A minibinder against an actinomycete methyltransferase

The target was a class I SAM-dependent methyltransferase from Actinomycetes, one of a family of enzymes that transfer methyl groups from S-adenosylmethionine.

Target sequence: MTTDAARARDYDTWFDTPWGAHAWVVERAAVDEILPEVAGRSVIEVGCGTGRLVSHLAHRGARVLGVDLSAGMLSVAAGRAPVRLVRADATRLPVPDAVADAAVTIAALEFTDAAAVLAEMARITRPGGRIVALALNPTSPWGWIDRPTRRAPYSAARFVSRRELRRLGDRHGRARVRSRLFTAARFGHRLEPVAALVGRILPWFGAVQVLVVDRAH

The site lay along the target's strand from Arg84 to Ala88 and the following loop, where hydrophobic Leu85, Val86, Pro94, Val95 and Pro96 sat among Arg84, Arg87 and Arg92. Every structure and binding outcome here was computed, and none was measured experimentally.

The starting binder had 91 residues: MRKSFSYVQLTLNPDDPKAKRAEEVLKEIEEVQKSGSSSSEVRKEIAKLSKEFAKELGLEDDSDDVILSGLQRTKDTLKVLIIFFPDDDDD

Computed backbone of the complex, before any changes:
Amino acid sequence: MTTDAARARDYDTWFDTPWGAHAWVVERAAVDEILPEVAGRSVIEVGCGTGRLVSHLAHRGARVLGVDLSAGMLSVAAGRAPVRLVRADATRLPVPDAVADAAVTIAALEFTDAAAVLAEMARITRPGGRIVALALNPTSPWGWIDRPTRRAPYSAARFVSRRELRRLGDRHGRARVRSRLFTAARFGHRLEPVAALVGRILPWFGAVQVLVVDRAH
Amino acid sequence: MRKSFSYVQLTLNPDDPKAKRAEEVLKEIEEVQKSGSSSSEVRKEIAKLSKEFAKELGLEDDSDDVILSGLQRTKDTLKVLIIFFPDDDDD
């Protein structure tokens, strides 16, 4: 067993803990709200990790492709079906221009050049398509609690502010940033609608910043 | 409607010369991704390497954009994915 594969399995098992399961529910719900009709559409997830979102979108009928630089992550993701995966650097995707109806990333911008990744996501997304990026909020204590990204080697994450996300997204179309809160894990889905509303009203307190860009024609 | 990409997934025995060749190509692709070259140059070189491998397997396609990706490796199997993106001839 390689160290990379062991870290990927550790990362994946976090989503089975109470906080991890709740985080997954919140993140999945945010994507589903922004991409409500994916059946028959091409969606590319950049930084797909262990493949939970690509698997979810495939179940919703999307034609999905997951991209991650980590062989360990992709090894775990390949154990999930149905998954189409590419090992690649997100700042230089081997994917041609304008092949996707939507491009999505969750908690990946913090580990690389966010501007370059968003530019590649825009490049691979057709004009009129949608770019979605979920990033941790550096000013919210809820975003810091017990995520595997707080452990080595992931502790080197550089968080991207809400304002910078908006500015980067504006380069590629009409951008907006919304915030989502995590609730206490034992009340997760029962409190989710309230947390989503609070994040819309008090965006700087949200645990996750959700960038949506409608790509320019 | 829009053309979508096609793909072939292969499960190869590690003793198969094709599996050894796939590993060589995947290693070259990894080196290209580390090279510091521009996004366009990386994309072109990966397509070239991936098409060469697909051709060796008799999976020729007239697509210019092809990606070879390693999905999983165990002591008994190598799983790879070859993705063919349709050409945009329509402008």
């Amino acid at each position: 067993m390689t160290t990379d594969a062991a870290r990927a399995r550790d990362y994946d098992t976090w989503f089975d803990t109470p906080w991890g399961a709740h985080a997954w529910v919140v993140e999945r719900a945010a994507v589903d709200e922004i991409l409500p009709e994916v059946a028959g559409r091409s969606v590319i997830e950049v930084g797909c990790g262990t493949g939970r979102l690509v698997s979810h979108l495939a179940h919703r009928g999307a034609r999905v492709l997951g991209v991650d630089l980590s062989a360990g992550m992709l090894s775990v993701a390949a154990g999930r079906a149905p998954v189409r995966l590419v090992r690649a650097d997100a700042t230089r995707l081997p994917v041609p221009d304008a092949v996707a109806d939507a491009a999505v990333t969750i908690a990946a911008l913090e580990f690389t050049d966010a501007a370059a990744v968003l530019a590649e996501m825009a490049r691979i997304t057709r004009p009129g398509g949608r770019i979605v990026a979920l990033a941790l909020n550096p000013t919210s204590p809820w975003g810091w609690i017990d995520r595997p990204t707080r452990r080595a080697p992931y502790s080197a994450a550089r968080f991207v502010s809400r304002r910078e996300l908006r500015r980067l997204g504006d380069r590629h179309g009409r951008a907006r940033v919304r915030s989502r809160l995590f609730t206490a894990a034992r009340f997760g889905h029962r409190l989710e609608p309230v947390a989503a509303l609070v994040g819309r009203i008090l965006p700087w307190f949200g645990a996750v910043q959700v960038l949506v860009v409608d790509r320019a024609h | 409607m829009r053309k979508s990409f096609s793909y072939v997934q292969l499960t190869l025995n590690p003793d198969d010369p094709k599996a050894k060749r796939a590993e060589e190509v995947l290693k070259e692709i990894e080196e290209v991704q580390k090279s510091g070259s521009s996004s366009s140059e990386v994309r072109k070189e990966i397509a070239k390497l991936s098409k060469e491998f697909a051709k060796e397997l008799g999976l020729e396609d007239d697509s210019d954009d092809v990606i070879l990706s390693g999905l999983q490796r165990t002591k008994d199997t190598l799983k790879v994915l070859i993705i063919f993106f349709p050409d945009d001839d329509d402008d």

The first design, Q33V+S39Y+R43Y, gave a large predicted loss. Binder Gln33 had hydrogen-bonded to the backbone of target Arg87, Ser39 had bonded to target Glu120, and Arg43 had rested against target Pro94 and Arg123. The variant could not be placed reliably. Lost hydrogen bonds or crowding by the tyrosines may have been responsible.

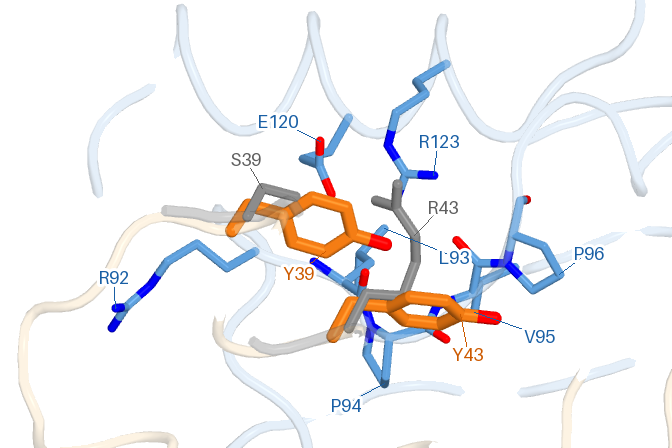
S39Y+R43Y laid onto the earlier pose near target Arg92, Pro94, Glu120 and Arg123, with old side chains gray, new ones orange and target residues blue. Only one of the repeated predictions is pictured each time, with dashes for its possible hydrogen bonds; only those that persist from model to model count as bonds in the text.

R2K+I67F was predicted to weaken binding. Lysine at binder position 2 no longer approached the like-charged target Arg126. On the binder's second strand, Phe67 kept isoleucine's contacts with target Val86 and Pro94 but lost Val95, and packing shifted elsewhere. The ring may have fitted this patch less well, though neither mutation was tested alone.

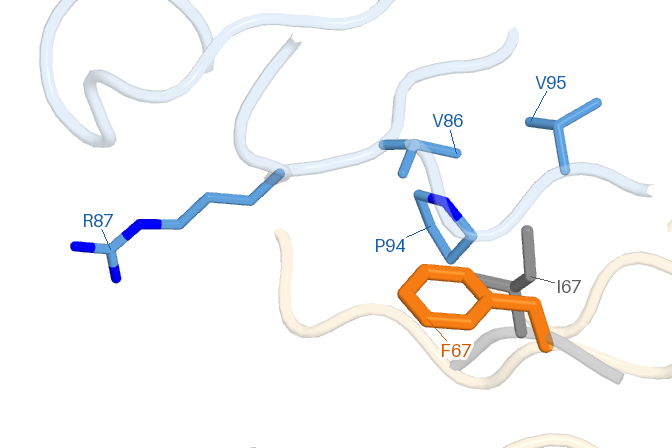
I67F beside target Val86, Pro94 and Val95.

E30M, in the binder's first helix, brought a predicted gain and became the current lead. A salt bridge to target Arg87 gave way to methionine packing against that same arginine, and binder Val42 picked up target Arg92. Arginine has a long hydrocarbon stem, and covering it may have been worth more than an exposed charge pair.

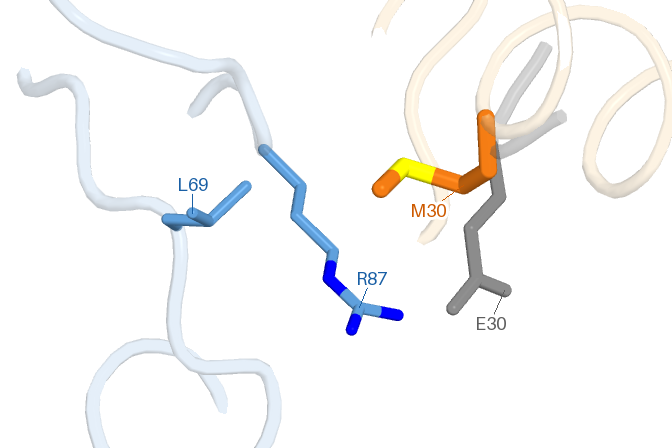
E30M beside target Leu69 and Arg87.

Adding R2F+S37L left predicted binding about the same. Binder Phe2 reached target Gly40 and Arg41, and the loop backbone at Ser35 and Leu37 hydrogen-bonded to target Arg92. However, binder Gln33 lost its bond to target Arg87, perhaps offsetting those additions. The pair was not kept.

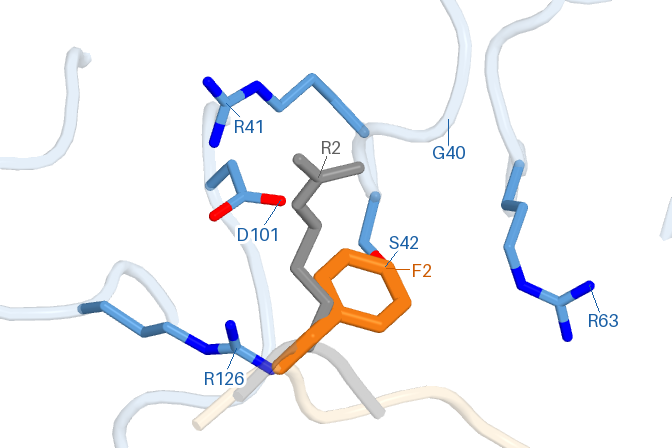
R2F near target Gly40, Arg41 and Arg126.

With S37Q+F85V came a large predicted loss. The same backbone bonds to target Arg92 formed, but where binder loop residue Phe85 had covered target Val95, Pro96 and Val99, valine reached only Pro96. Binder Gln33 and Ser39 also lost hydrogen bonds. Uncovering the hydrophobic patch was a plausible cause, although Gln37 could have contributed.

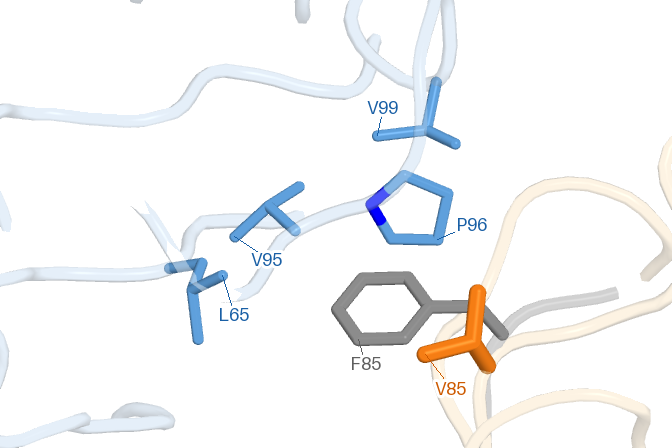
F85V facing target Val95, Pro96 and Val99.

S6D+G36D+S37L was predicted to strengthen binding, and joined Met30 in the current lead. The binder backbone at Ser35 and Leu37 again bonded to target Arg92, while binder Ser4 left target Arg63. Asp6, on the first strand, grazed target Arg63 and Arg84, and Asp36 only brushed Arg92, as glycine had. Since S37L had earlier appeared without a gain, attraction between the aspartates and these arginines may have mattered.

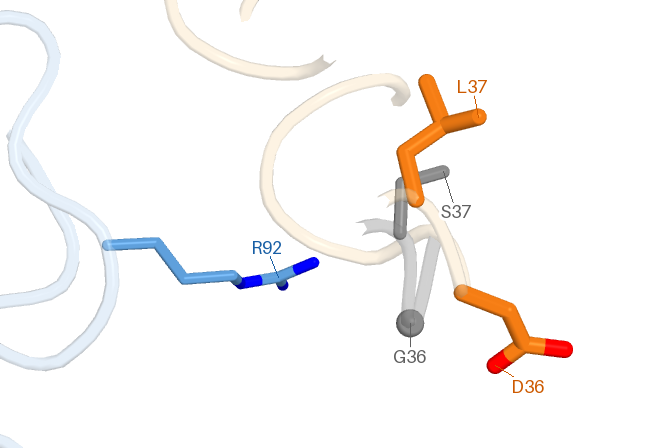
G36D+S37L beside target Arg92.

L71I, on the binder's second strand, made no appreciable predicted difference and was set aside. Isoleucine kept the contact with target Leu85 and added Ala78, suggesting that either hydrophobic shape fitted.

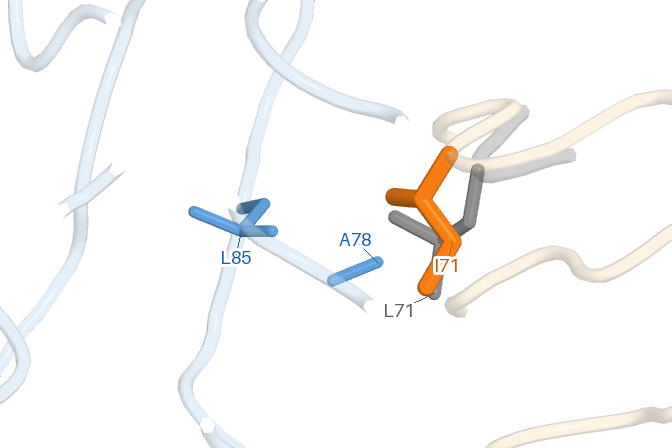
L71I with target Ala78 and Leu85.

S39H+R43H+S69P was predicted to weaken binding sharply, and no dependable complex emerged. In the current lead, binder Ser39 bonded to target Glu120, Arg43 formed a salt bridge with target Asp97, and Ser69 bonded to the target backbone at Leu85 and Arg87. Proline lacks both a hydroxyl and a backbone NH and often distorts strands, but its effect could not be separated from that of the histidines.

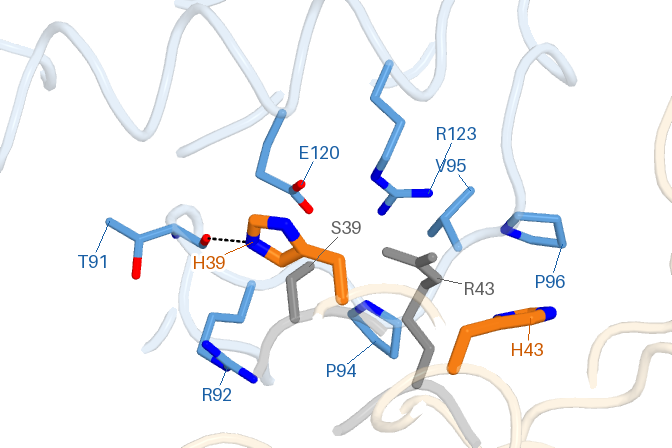
S39H+R43H near target Arg92, Pro94, Glu120 and Arg123.

Predicted binding held steady with F5Q, which was not carried forward. Neither side chain made a lasting target contact from this loop near the binder's N-terminus.

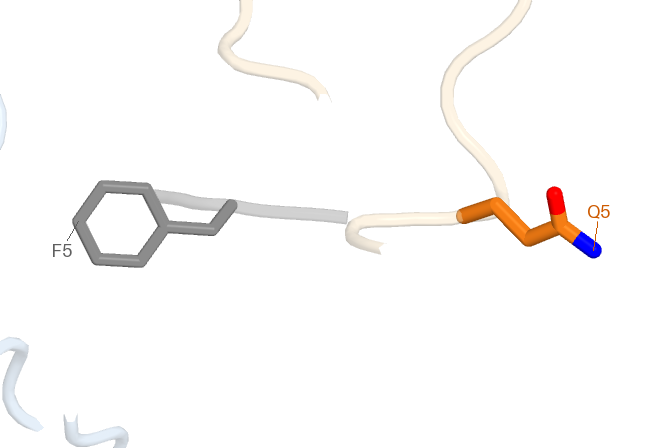
F5Q, with the old binder laid onto the new pose and no target residue near enough to draw.

S4H+F5D+V32E produced a large predicted loss, leaving the binder's placement uncertain. Binder Ser4 and Phe5 had lacked stable contacts, and Val32, in the first helix, had only skimmed target Arg92. Those contacts did not explain the result.

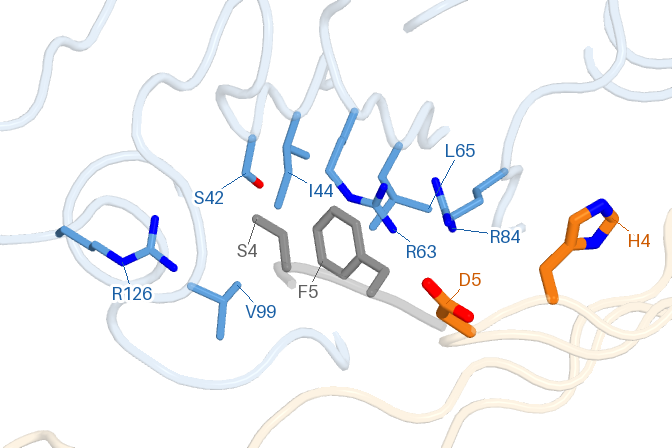
S4H+F5D laid onto the earlier pose near target Ile44, Arg63 and Arg84.

D6N gave a predicted loss. Binder Asp6 had lain at the fringe of target Arg63 and Arg84, whereas asparagine made no persistent contact. Because this mutation removed the charge while nearly preserving the shape, it suggested that electrostatic attraction helped even without tight packing. Asp6 stayed.

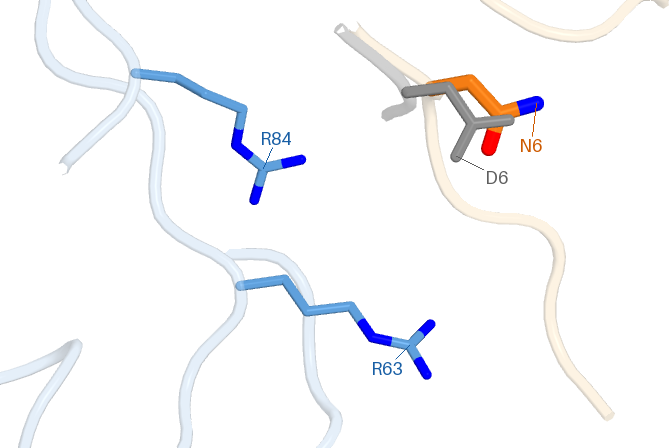
D6N near target Arg63 and Arg84.

Y7S+L81Q yielded a predicted gain and entered the current lead. Binder Ser7 still touched target Arg84, as tyrosine had. On the third strand, Leu81 had leaned against target Arg84 and Leu85, while glutamine hydrogen-bonded to the target backbone at Val83 and Leu85. Binder Arg2 and Lys3 also engaged the target, although the bonds from binder Arg43 to target Asp97 and from binder Ser69 to target Arg87 disappeared. Satisfying exposed backbone with an amide may have helped, but neither mutation was isolated.

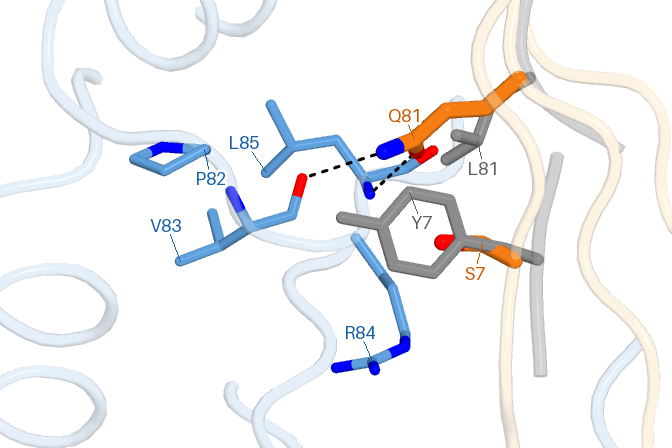
Y7S+L81Q along target Val83, Arg84 and Leu85.

P14A was predicted to be neutral and was not retained. This binder loop position had no consistent contact with the target before or after.

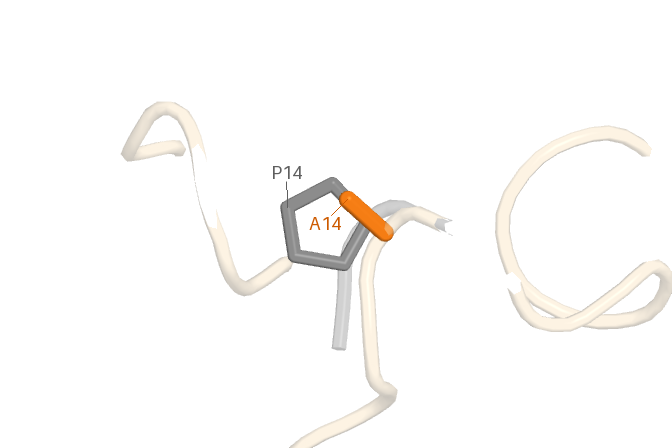
P14A, with no target residue close enough to show.

R43A+S69F+I83S led to a large predicted loss, with no trustworthy binding arrangement. It removed binder Arg43's packing against target Pro94 and Arg123, put a bulky ring where Ser69 had bonded to target Leu85, and made position 83 polar where isoleucine had lightly met target Leu65 and Val86. Any of these could have hurt.

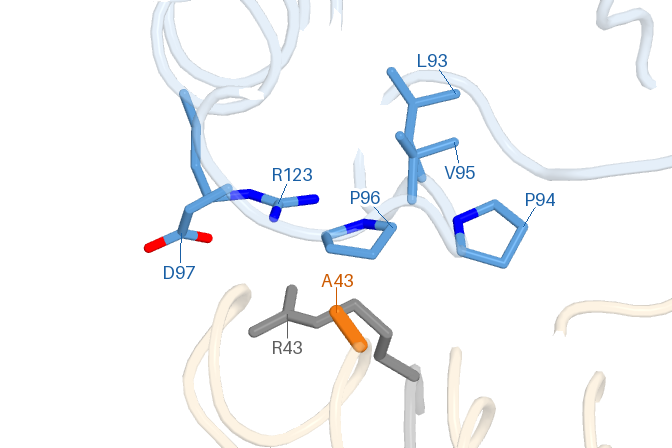
R43A near target Pro94, Asp97 and Arg123.

L71I, tried again on the current lead, left predicted binding essentially unchanged and was dropped. Isoleucine again touched target Ala78 as well as Leu85, but binder Gln72 lost its own packing against Ala78.

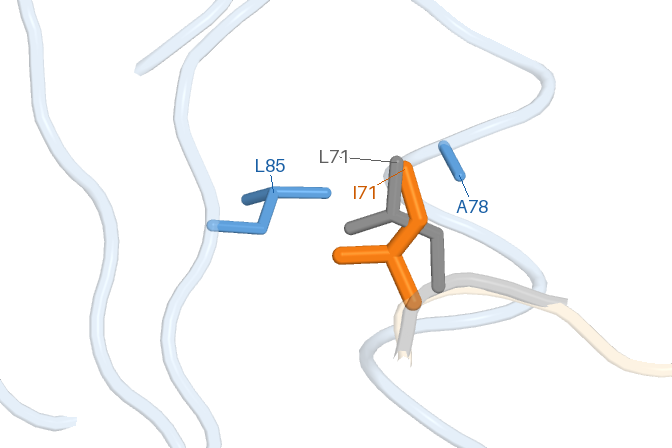
L71I beside target Ala78 and Leu85.

The best design overall was therefore S6D+Y7S+E30M+G36D+S37L+L81Q, a large predicted gain over the start, with a confidently modelled interface.

Final sequence: MRKSFDSVQLTLNPDDPKAKRAEEVLKEIMEVQKSDLSSSEVRKEIAKLSKEFAKELGLEDDSDDVILSGLQRTKDTLKVQIIFFPDDDDD

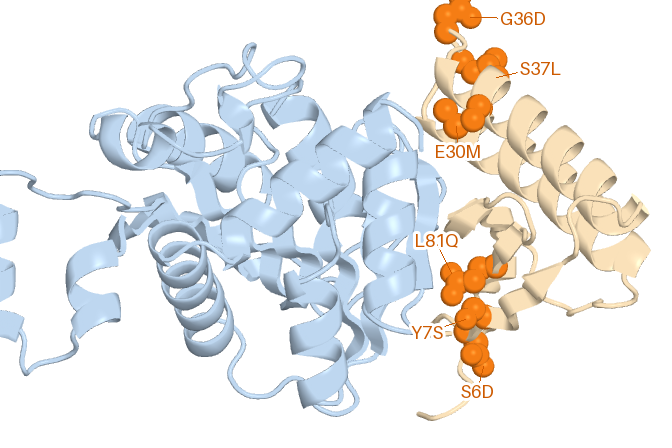
The final complex, with the target pale blue, the binder pale orange and the mutated side chains as orange spheres.

So what did this target want? The predictions favored hydrophobic cover over its Val86 and its loop from Pro94 to Val99, supplied by binder Ile46, Ile67 and Phe85, with leucine or isoleucine at position 71. Along the target's exposed backbone, they favored hydrogen-bonding side chains such as binder Ser69 and Gln81. The target's arginines took different partners: methionine at binder position 30 for Arg87, the binder backbone at 33, 35 and 37 for Arg92, and a negative charge at binder position 6, which formed a salt bridge with Arg84 in the final model.

The predictions argued against neutralizing binder Asp6. Less certainly, because these mutations came in groups, they argued against shrinking Phe85, enlarging Ile67, or replacing Ser39, Arg43 or Ser69, and against the combination S4H+F5D+V32E.